# Mutating a minibinder against a Dietzia Lsr2 family protein

The target is an Lsr2 family protein from Dietzia, possibly a single domain of it.

Target sequence: MAVVYSAVFIDDFDGKELDRDEAVSIKFSYRGKDYSIDLSAENAALFDDAIEPFRSAATRVKGDKKKQIARTSGGRTDTKAIREWANANGHTVSDRGRIPADIVEAYDAAH

Starting binder: SPKRYPLTERQFRMAERLAEEARRYLRSRGIDAVLLSVRVALRPDDEDEGRGRRFYVRFRTKSGRRLEVRFKYEGGRARLYAVRLLN

The two are predicted to dock like this:
């Protein structure tokens, strides 16, 4: 019998195969180490529920420039919208360079 | 049932190498087993192919039980991190 080789989305926690649309990637840091875990939507929700009391009680910490840049720019496609909003709402933001973190936070809170 | 995809040539070579490593590991533990499958875990984000990539290698033992040997890549190196008895 031939050996089967295949690629598939898999929940890292329970080993179950997933459809593309169900698979969620969660990244987190714990005690100074960075992790990534791929989960079903169901297990991702369980993860979120489990962490929420601690997240809610915690203080968000602005990282060093490298981490902050990756977080605010690495997955963002809306930096133009943020600049436009900021300028329309009385903040002075240059056309280029880093958007101040307090402005990004204000934008995220309003949207 | 979830869709399965063919492996790229690079993924296939990695899968074959890890399957042999898993077989050697099991044999060193006194377990003779026949390879059934290798599944390569796709990442839902596409940031970096291979980073954190996981391989799930299944065997059948002579007693008919199924084992799954699991590897993950960290820092460019594959590491065996689990052996599961499936039934």
């Amino acid at each position: 019998m031939a050996v089967v080789y295949s690629a598939v989305f898999i929940d890292d926690f329970d080993g179950k195969e997933l459809d593309r649309d169900e698979a969620v990637s969660i990244k987190f840091s714990y005690r100074g180490k960075d992790y990534s875990i791929d989960l079903s939507a169901e297990n991702a929700a369980l993860f979120d529920d489990a962490i929420e009391p601690f997240r809610s009680a915690a203080t968000r910490v602005k990282g060093d420039k490298k981490k902050q840049i990756a977080r605010t720019s690495g997955g963002r496609t809306d930096t133009k919208a943020i600049r436009e909003w900021a300028n329309a709402n009385g903040h002075t933001v240059s056309d280029r360079g880093r958007i101040p973190a307090d402005i990004v936070e204000a934008y995220d809170a309003a949207h | 049932s979830p869709k399965r995809y063919p492996l790229t040539e690079r993924q296939f070579r990695m899968a074959e190498r890890l399957a042999e490593e898993a077989r050697r590991y099991l044999r060193s533990r006194g377990i003779d087993a026949v390879l059934l499958s290798v599944r390569v875990a796709l990442r839902p984000d596409d940031e970096d192919e291979g980073r954190g990539r996981r391989f799930y290698v299944r065997f059948r033992t002579k007693s008919g039980r199924r084992l799954e040997v699991r590897f993950k890549y960290e820092g460019g190196r594959a590491r065996l991190y689990a052996v599961r008895l499936l039934n």

All structures and changes in binding described here are computed predictions, not measurements.

## Round 1

Mutating the binder's proline 44 to phenylalanine makes no real difference to the calculation. In the reference, for now the starting design, this loop proline rests against target Ala23, Val24, Ser25 and Asp38. Phenylalanine keeps Ala23 and Ser25 but exchanges the others for Phe9, apparently an even trade. The reference stays.

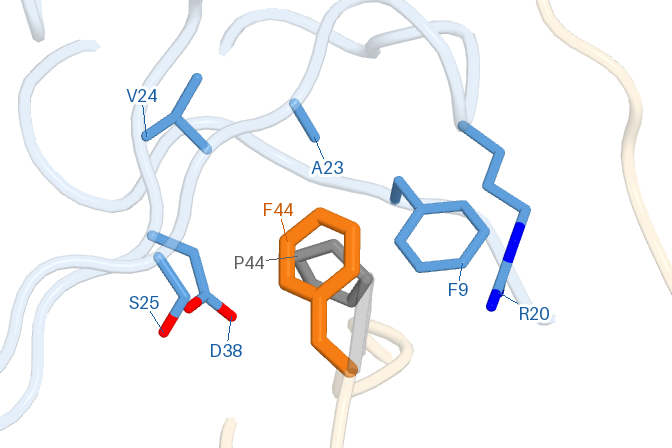
Proline 44 to phenylalanine near target Phe9, Ala23, Ser25 and Asp38, with the old side chain gray, the new one orange and target residues blue. Dashes in these pictures mark polar contacts in a single prediction; the text goes by what most predictions agree on, which may be fewer bonds.

## Round 2

Leucine 35 to valine, valine 38 to histidine and leucine 42 to alanine are together strongly disfavored by the calculation, which finds no reliable bound arrangement. In the reference, these residues lie along the target's N-terminal strand: Leu35 meets its Val3, Val38 its Tyr5, and Leu42 its Ala7, Val8 and Phe9. Shrinking two hydrophobic side chains and making another polar probably undermines that pairing, though the blame cannot be divided.

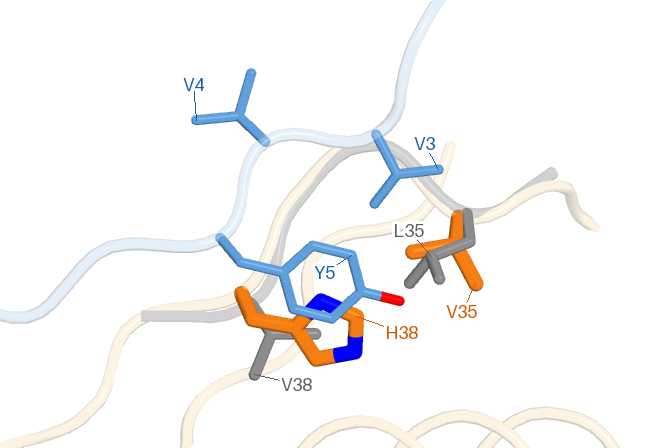
Valine 38 to histidine and leucine 35 to valine, overlaid on the earlier pose beside target Val3, Val4 and Tyr5.

## Round 3

The calculation strongly disfavors alanine 15 to tyrosine, and again no dependable complex emerges. Ala15, in the binder's first helix, sits directly against target Tyr5. A second aromatic ring probably has no room there.

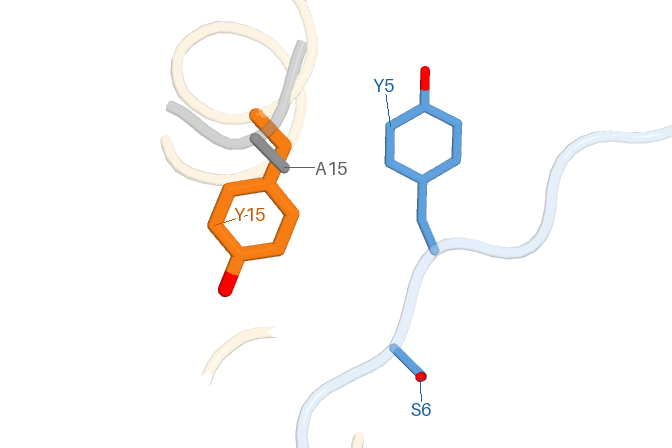
Alanine 15 to tyrosine beside target Tyr5 and Ser6.

## Round 4

Alanine 15 to histidine, valine 38 to alanine and leucine 42 to isoleucine are heavily disfavored as a set. All three keep their target partners, but the binder settles differently. Its Glu16 leaves target Tyr5, and its Leu36 loses a backbone hydrogen bond to target Val4. Crowding at position 15 would fit round 3, although that mutation is not tested alone.

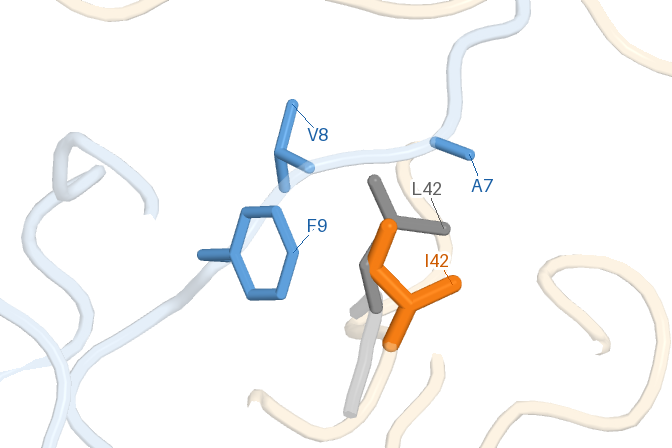
Leucine 42 to isoleucine near target Ala7, Val8 and Phe9, with the old binder overlaid on the new pose.

## Round 5

Combining proline 2 to alanine, leucine 7 to phenylalanine and leucine 35 to glycine is strongly disfavored. Position 2 exchanges contact with target Glu17 and Leu18 for a backbone hydrogen bond to Asp19. Phe7 keeps target Tyr5 and Ser6 but loses Ala7, while Gly35 only grazes the Val3 that leucine covered. Lost nonpolar contact is a plausible cause, and glycine also tends to destabilize strands.

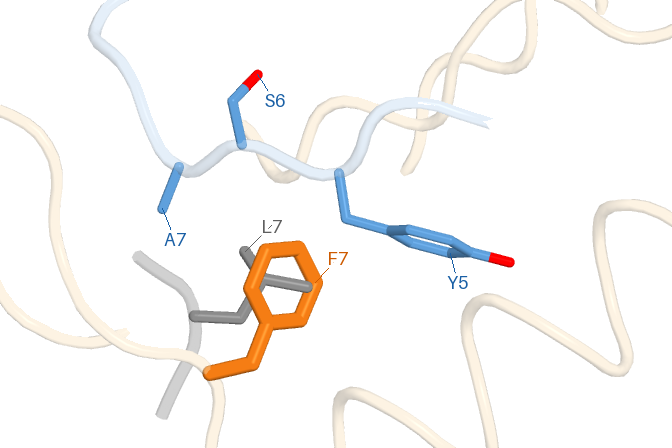
Leucine 7 to phenylalanine against target Tyr5, Ser6 and Ala7.

## Round 6

With arginine 4 to lysine, alanine 15 to glutamine and arginine 70 to proline, the design is disfavored by the calculation. Lys4 preserves the salt bridge to target Glu17 but lacks arginine's hydrogen bond to Ser6. Gln15 stays against target Tyr5 and bonds to the Ser6 backbone. Arg70 hardly reached the target, but proline could disturb the binder's third strand. Any of these might contribute.

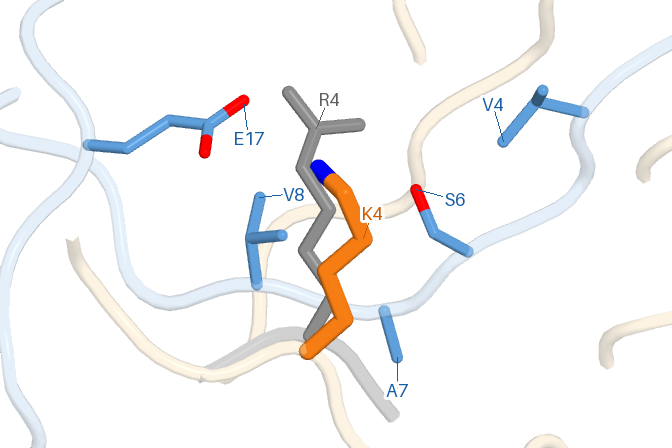
Arginine 4 to lysine near target Ser6, Val8 and Glu17.

## Round 7

Lysine 3 to isoleucine leaves predicted binding essentially unchanged. Either side chain on this loop only brushes target Ala7, Val8 and Asp19, so there seems little to gain or lose. The mutation is not kept.

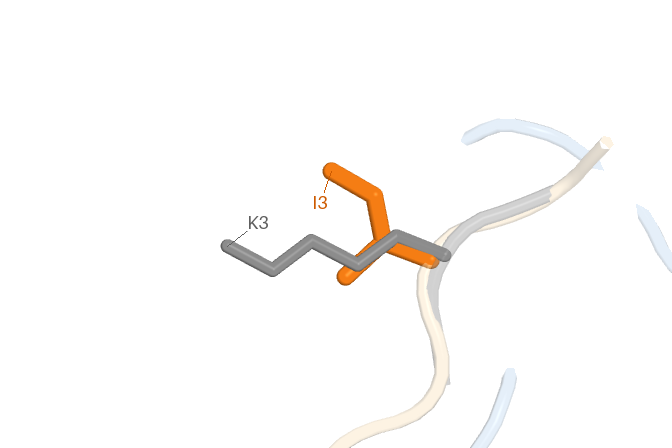
Lysine 3 to isoleucine, with no target residue close enough to draw.

## Round 8

Leucine 7 to asparagine is sharply disfavored, leaving no trustworthy model of the complex. From the binder's N-terminal loop, Leu7 covers target Tyr5, Ser6 and Ala7. Asparagine is similar in size but polar, which suggests that this spot needs a hydrophobic group.

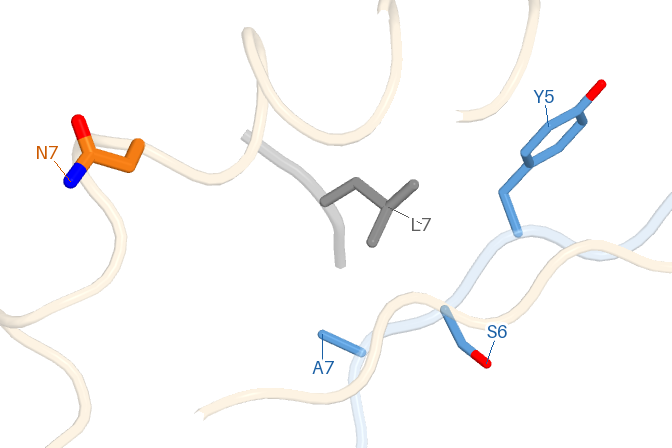
Leucine 7 to asparagine, overlaid on the earlier pose beside target Tyr5, Ser6 and Ala7.

## Round 9

The calculation is indifferent to leucine 36 to glutamate. This strand position holds target Val4 through a backbone hydrogen bond, which glutamate makes just as leucine does. Its side chain seems to matter little, and the reference stands.

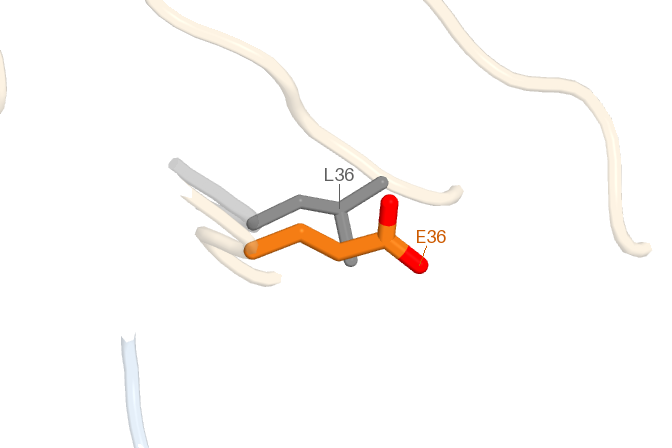
Leucine 36 to glutamate, with no target residue near enough to show.

## Round 10

Valine 40 to tyrosine is neither favored nor disfavored. The strand's backbone hydrogen bonds to target Ser6 and Val8 survive, and the ring adds contact with Ala7. That brings no evident benefit, so valine remains.

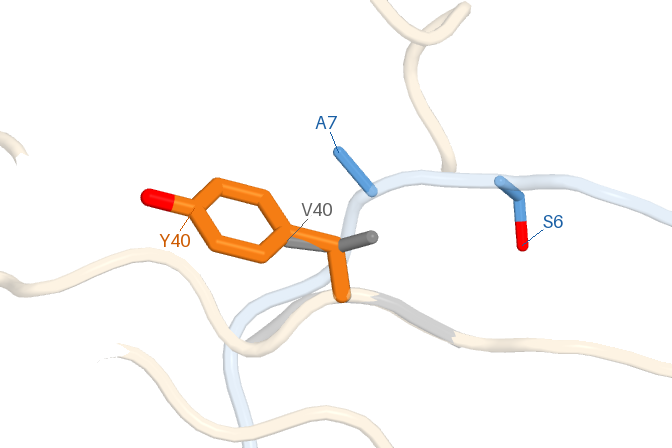
Valine 40 to tyrosine beside target Ser6 and Ala7.

## Round 11

Changing phenylalanine 12 to tyrosine comes out level with the reference and is not adopted. Both rings reach from the first helix to target Tyr5, and the extra hydroxyl finds no new partner on the target.

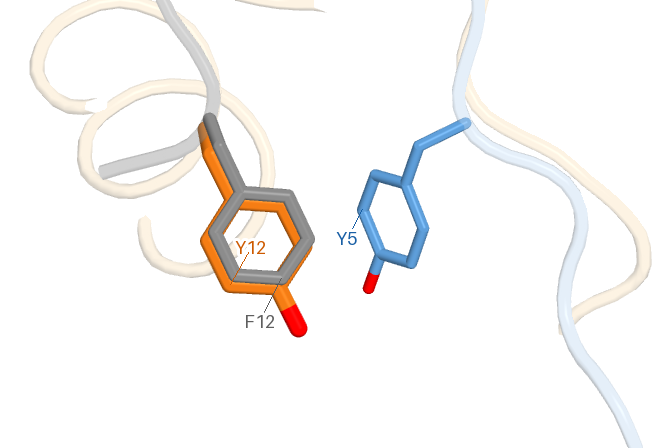
Phenylalanine 12 to tyrosine next to target Tyr5.

## Round 12

Proline 44 to tyrosine also has no appreciable predicted effect. Like phenylalanine, it keeps target Ala23 and Ser25 while giving up Val24 and Asp38. Both aromatics are tolerated here, but neither earns a place.

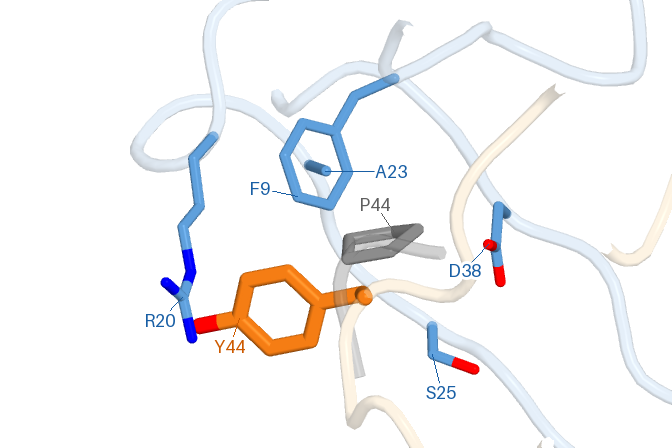
Proline 44 to tyrosine near target Ala23, Ser25 and Asp38, with the old binder overlaid on the new pose.

## Round 13

Tyrosine 5 to serine, valine 38 to alanine and arginine 70 to glutamate are neutral in combination and are not retained. The binder's Ser5 keeps its backbone hydrogen bond to target Ala7 but loses the ring's contacts with Ala7 and Phe9. Ala38 preserves the strand pairing with target Val4 and Ser6, and Glu70 makes no lasting contact. The binder repositions, and its Arg53 gains salt bridges to target Asp12 and Asp38, possibly offsetting the losses.

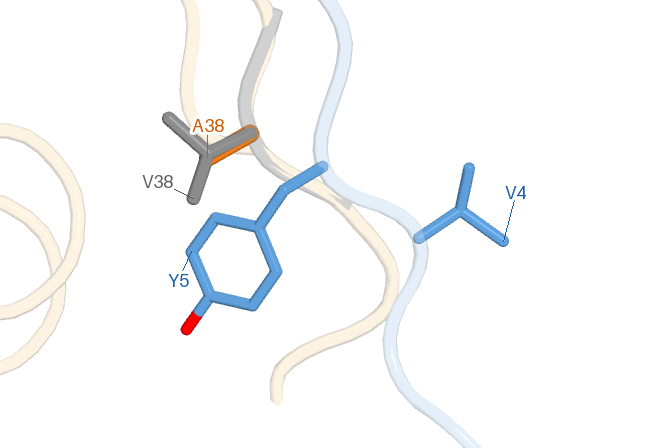
Valine 38 to alanine beside target Val4 and Tyr5, with the old binder overlaid on the new pose.

## Round 14

Proline 44 to alanine is favored by the calculation and becomes the reference. Alanine retains proline's contacts with target Ala23, Val24, Ser25 and Asp38, and adds a backbone hydrogen bond to Asp38. Proline has no amide hydrogen to donate. Phenylalanine and tyrosine have one but did not form this bond, so small size probably matters too.

Nearby, the binder's Arg53 gains a hydrogen bond to the backbone of target Ile10, while its Arg43 loses a salt bridge to Asp38.

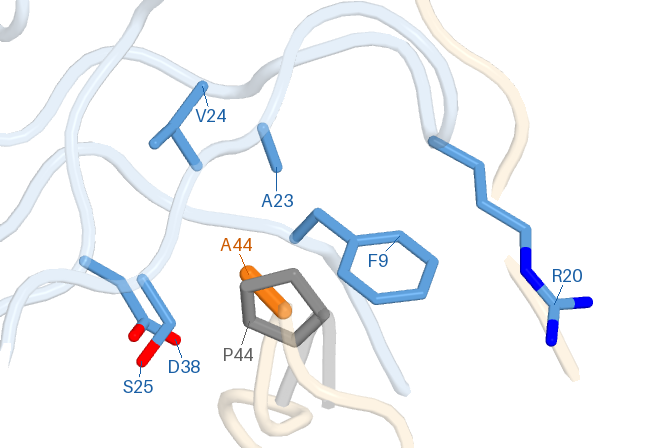
Proline 44 to alanine among target Ala23, Val24, Ser25 and Asp38.

## Round 15

Arginine 39 to isoleucine is strongly disfavored against the new reference. Arg39 projects from the binder's first strand to form a salt bridge with target Glu17. Isoleucine, shorter and uncharged, merely skims that residue and target Ser6, Val8 and Ile10. Losing the charge pair is the likeliest explanation.

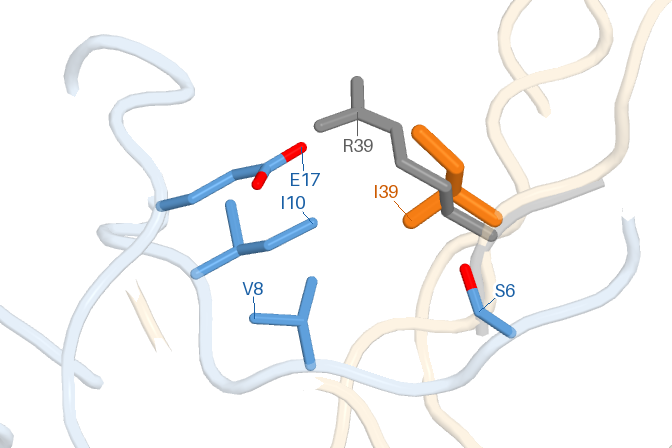
Arginine 39 to isoleucine facing target Ser6, Val8, Ile10 and Glu17.

## Round 16

The calculation heavily disfavors leucine 7 to arginine, phenylalanine 12 to isoleucine and arginine 43 to tyrosine. Arg7 keeps leucine's partners and bonds to the backbone of target Tyr5, but brings charge to a spot that seems to prefer hydrophobic groups. Ile12 loses touch with target Tyr5. Tyr43 removes a positive charge near target Lys27 but makes little contact itself. The changes around target Tyr5 are the more plausible culprits.

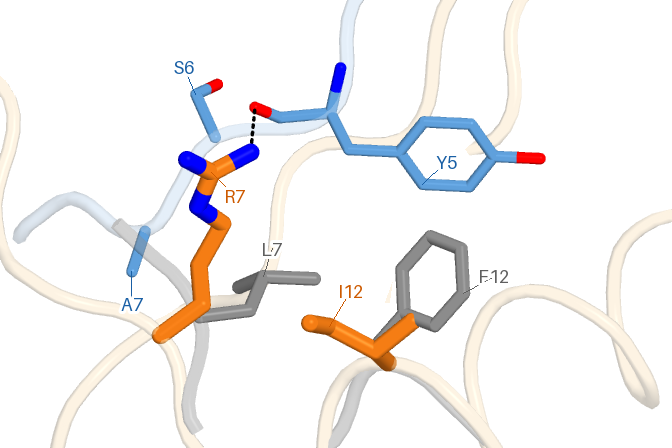
Leucine 7 to arginine and phenylalanine 12 to isoleucine near target Tyr5, Ser6 and Ala7, with the old binder overlaid on the new pose.

## Round 17

Phenylalanine 12 to methionine, aspartate 46 to glycine and arginine 53 to serine leave the prediction about where it was, and Ala44 remains the only retained change. Met12 still reaches target Tyr5. Gly46 gives up a salt bridge to target Arg20, and Ser53 gives up those to Asp12 and Asp38, along with the Ile10 hydrogen bond. The binder's Arg43 regains its bridge to target Asp38, but the contacts do not fully explain why the losses cost so little.

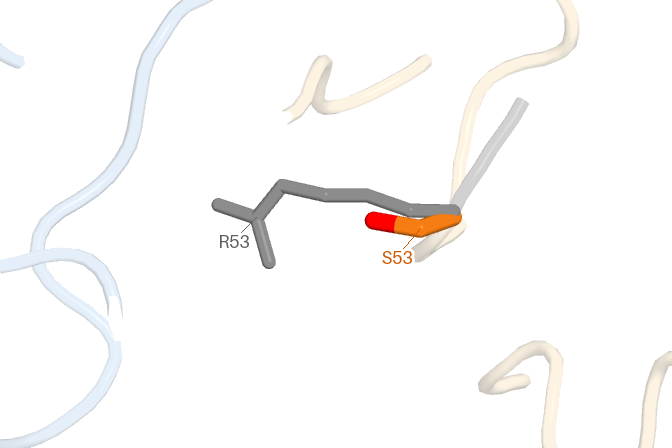
Arginine 53 to serine, with the old binder overlaid on the new pose and no target residue close enough to draw.

## Round 18

Phenylalanine 12 to methionine, leucine 18 to histidine and glutamate 47 to proline are jointly favored by the calculation, and all three are kept. Met12 maintains contact with target Tyr5, while helix position 18 has no stable target contact before or after. Pro47 nestles against target Phe9 and Arg20, where glutamate had no consistent partner. That contact, perhaps with a stiffer loop, is an appealing explanation, but no variant isolates it.

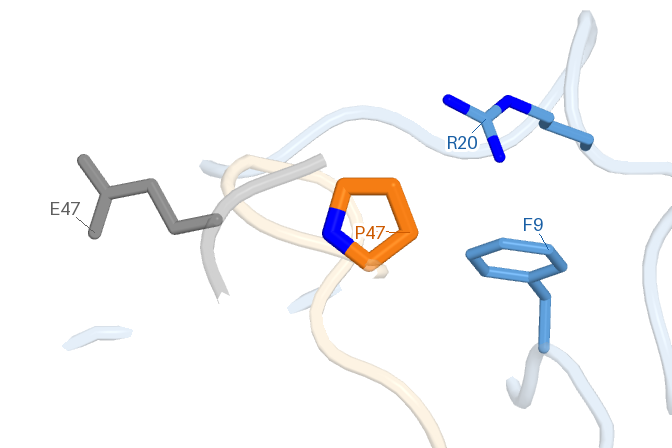
Glutamate 47 to proline against target Phe9 and Arg20, with the old binder overlaid on the new pose.

## The final design

The best design comes from round 18 and carries Met12, His18, Ala44 and Pro47. It is strongly favored over the start, and its interface is predicted with confidence.

Final binder: SPKRYPLTERQMRMAERHAEEARRYLRSRGIDAVLLSVRVALRADDPDEGRGRRFYVRFRTKSGRRLEVRFKYEGGRARLYAVRLLN

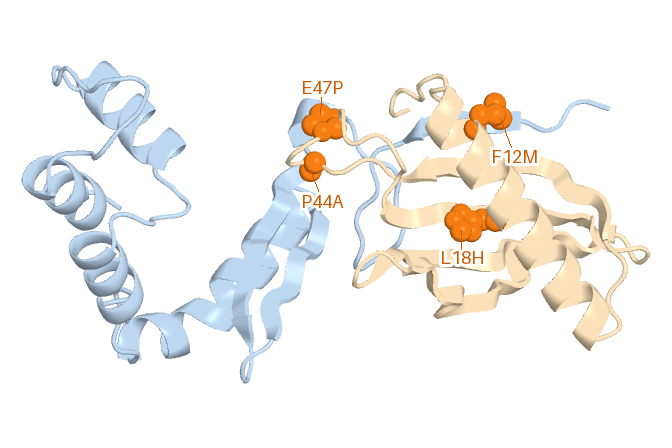
The final complex, with the target pale blue, the binder pale orange and side chains that differ from the start shown as orange spheres.

## What the target wants

The predictions favor a binder that pairs with the target's N-terminal strand, using the backbone of binder positions 36, 38, 40 and 42 along target Val4 to Val8, and of position 5 at Ala7. Side chains at 36 and 40 tolerated large changes. Leu35 and Leu42 supply hydrophobic cover, and altering them always accompanied large predicted losses, though only in combinations.

Around target Tyr5, the calculation favors leucine at binder position 7, alanine at 15, and an aromatic or methionine at 12. Polar residues at 7 and larger ones at 15 are best avoided.

Target Glu17 is paired with the binder's Arg4 and Arg39, and the arginine at 39 appears especially important. In the loop after the first strand, the predictions favor a small residue at 44 whose backbone can bond to target Asp38, with no gain from aromatic bulk. More tentatively, they favor proline at 47 against target Phe9 and Arg20.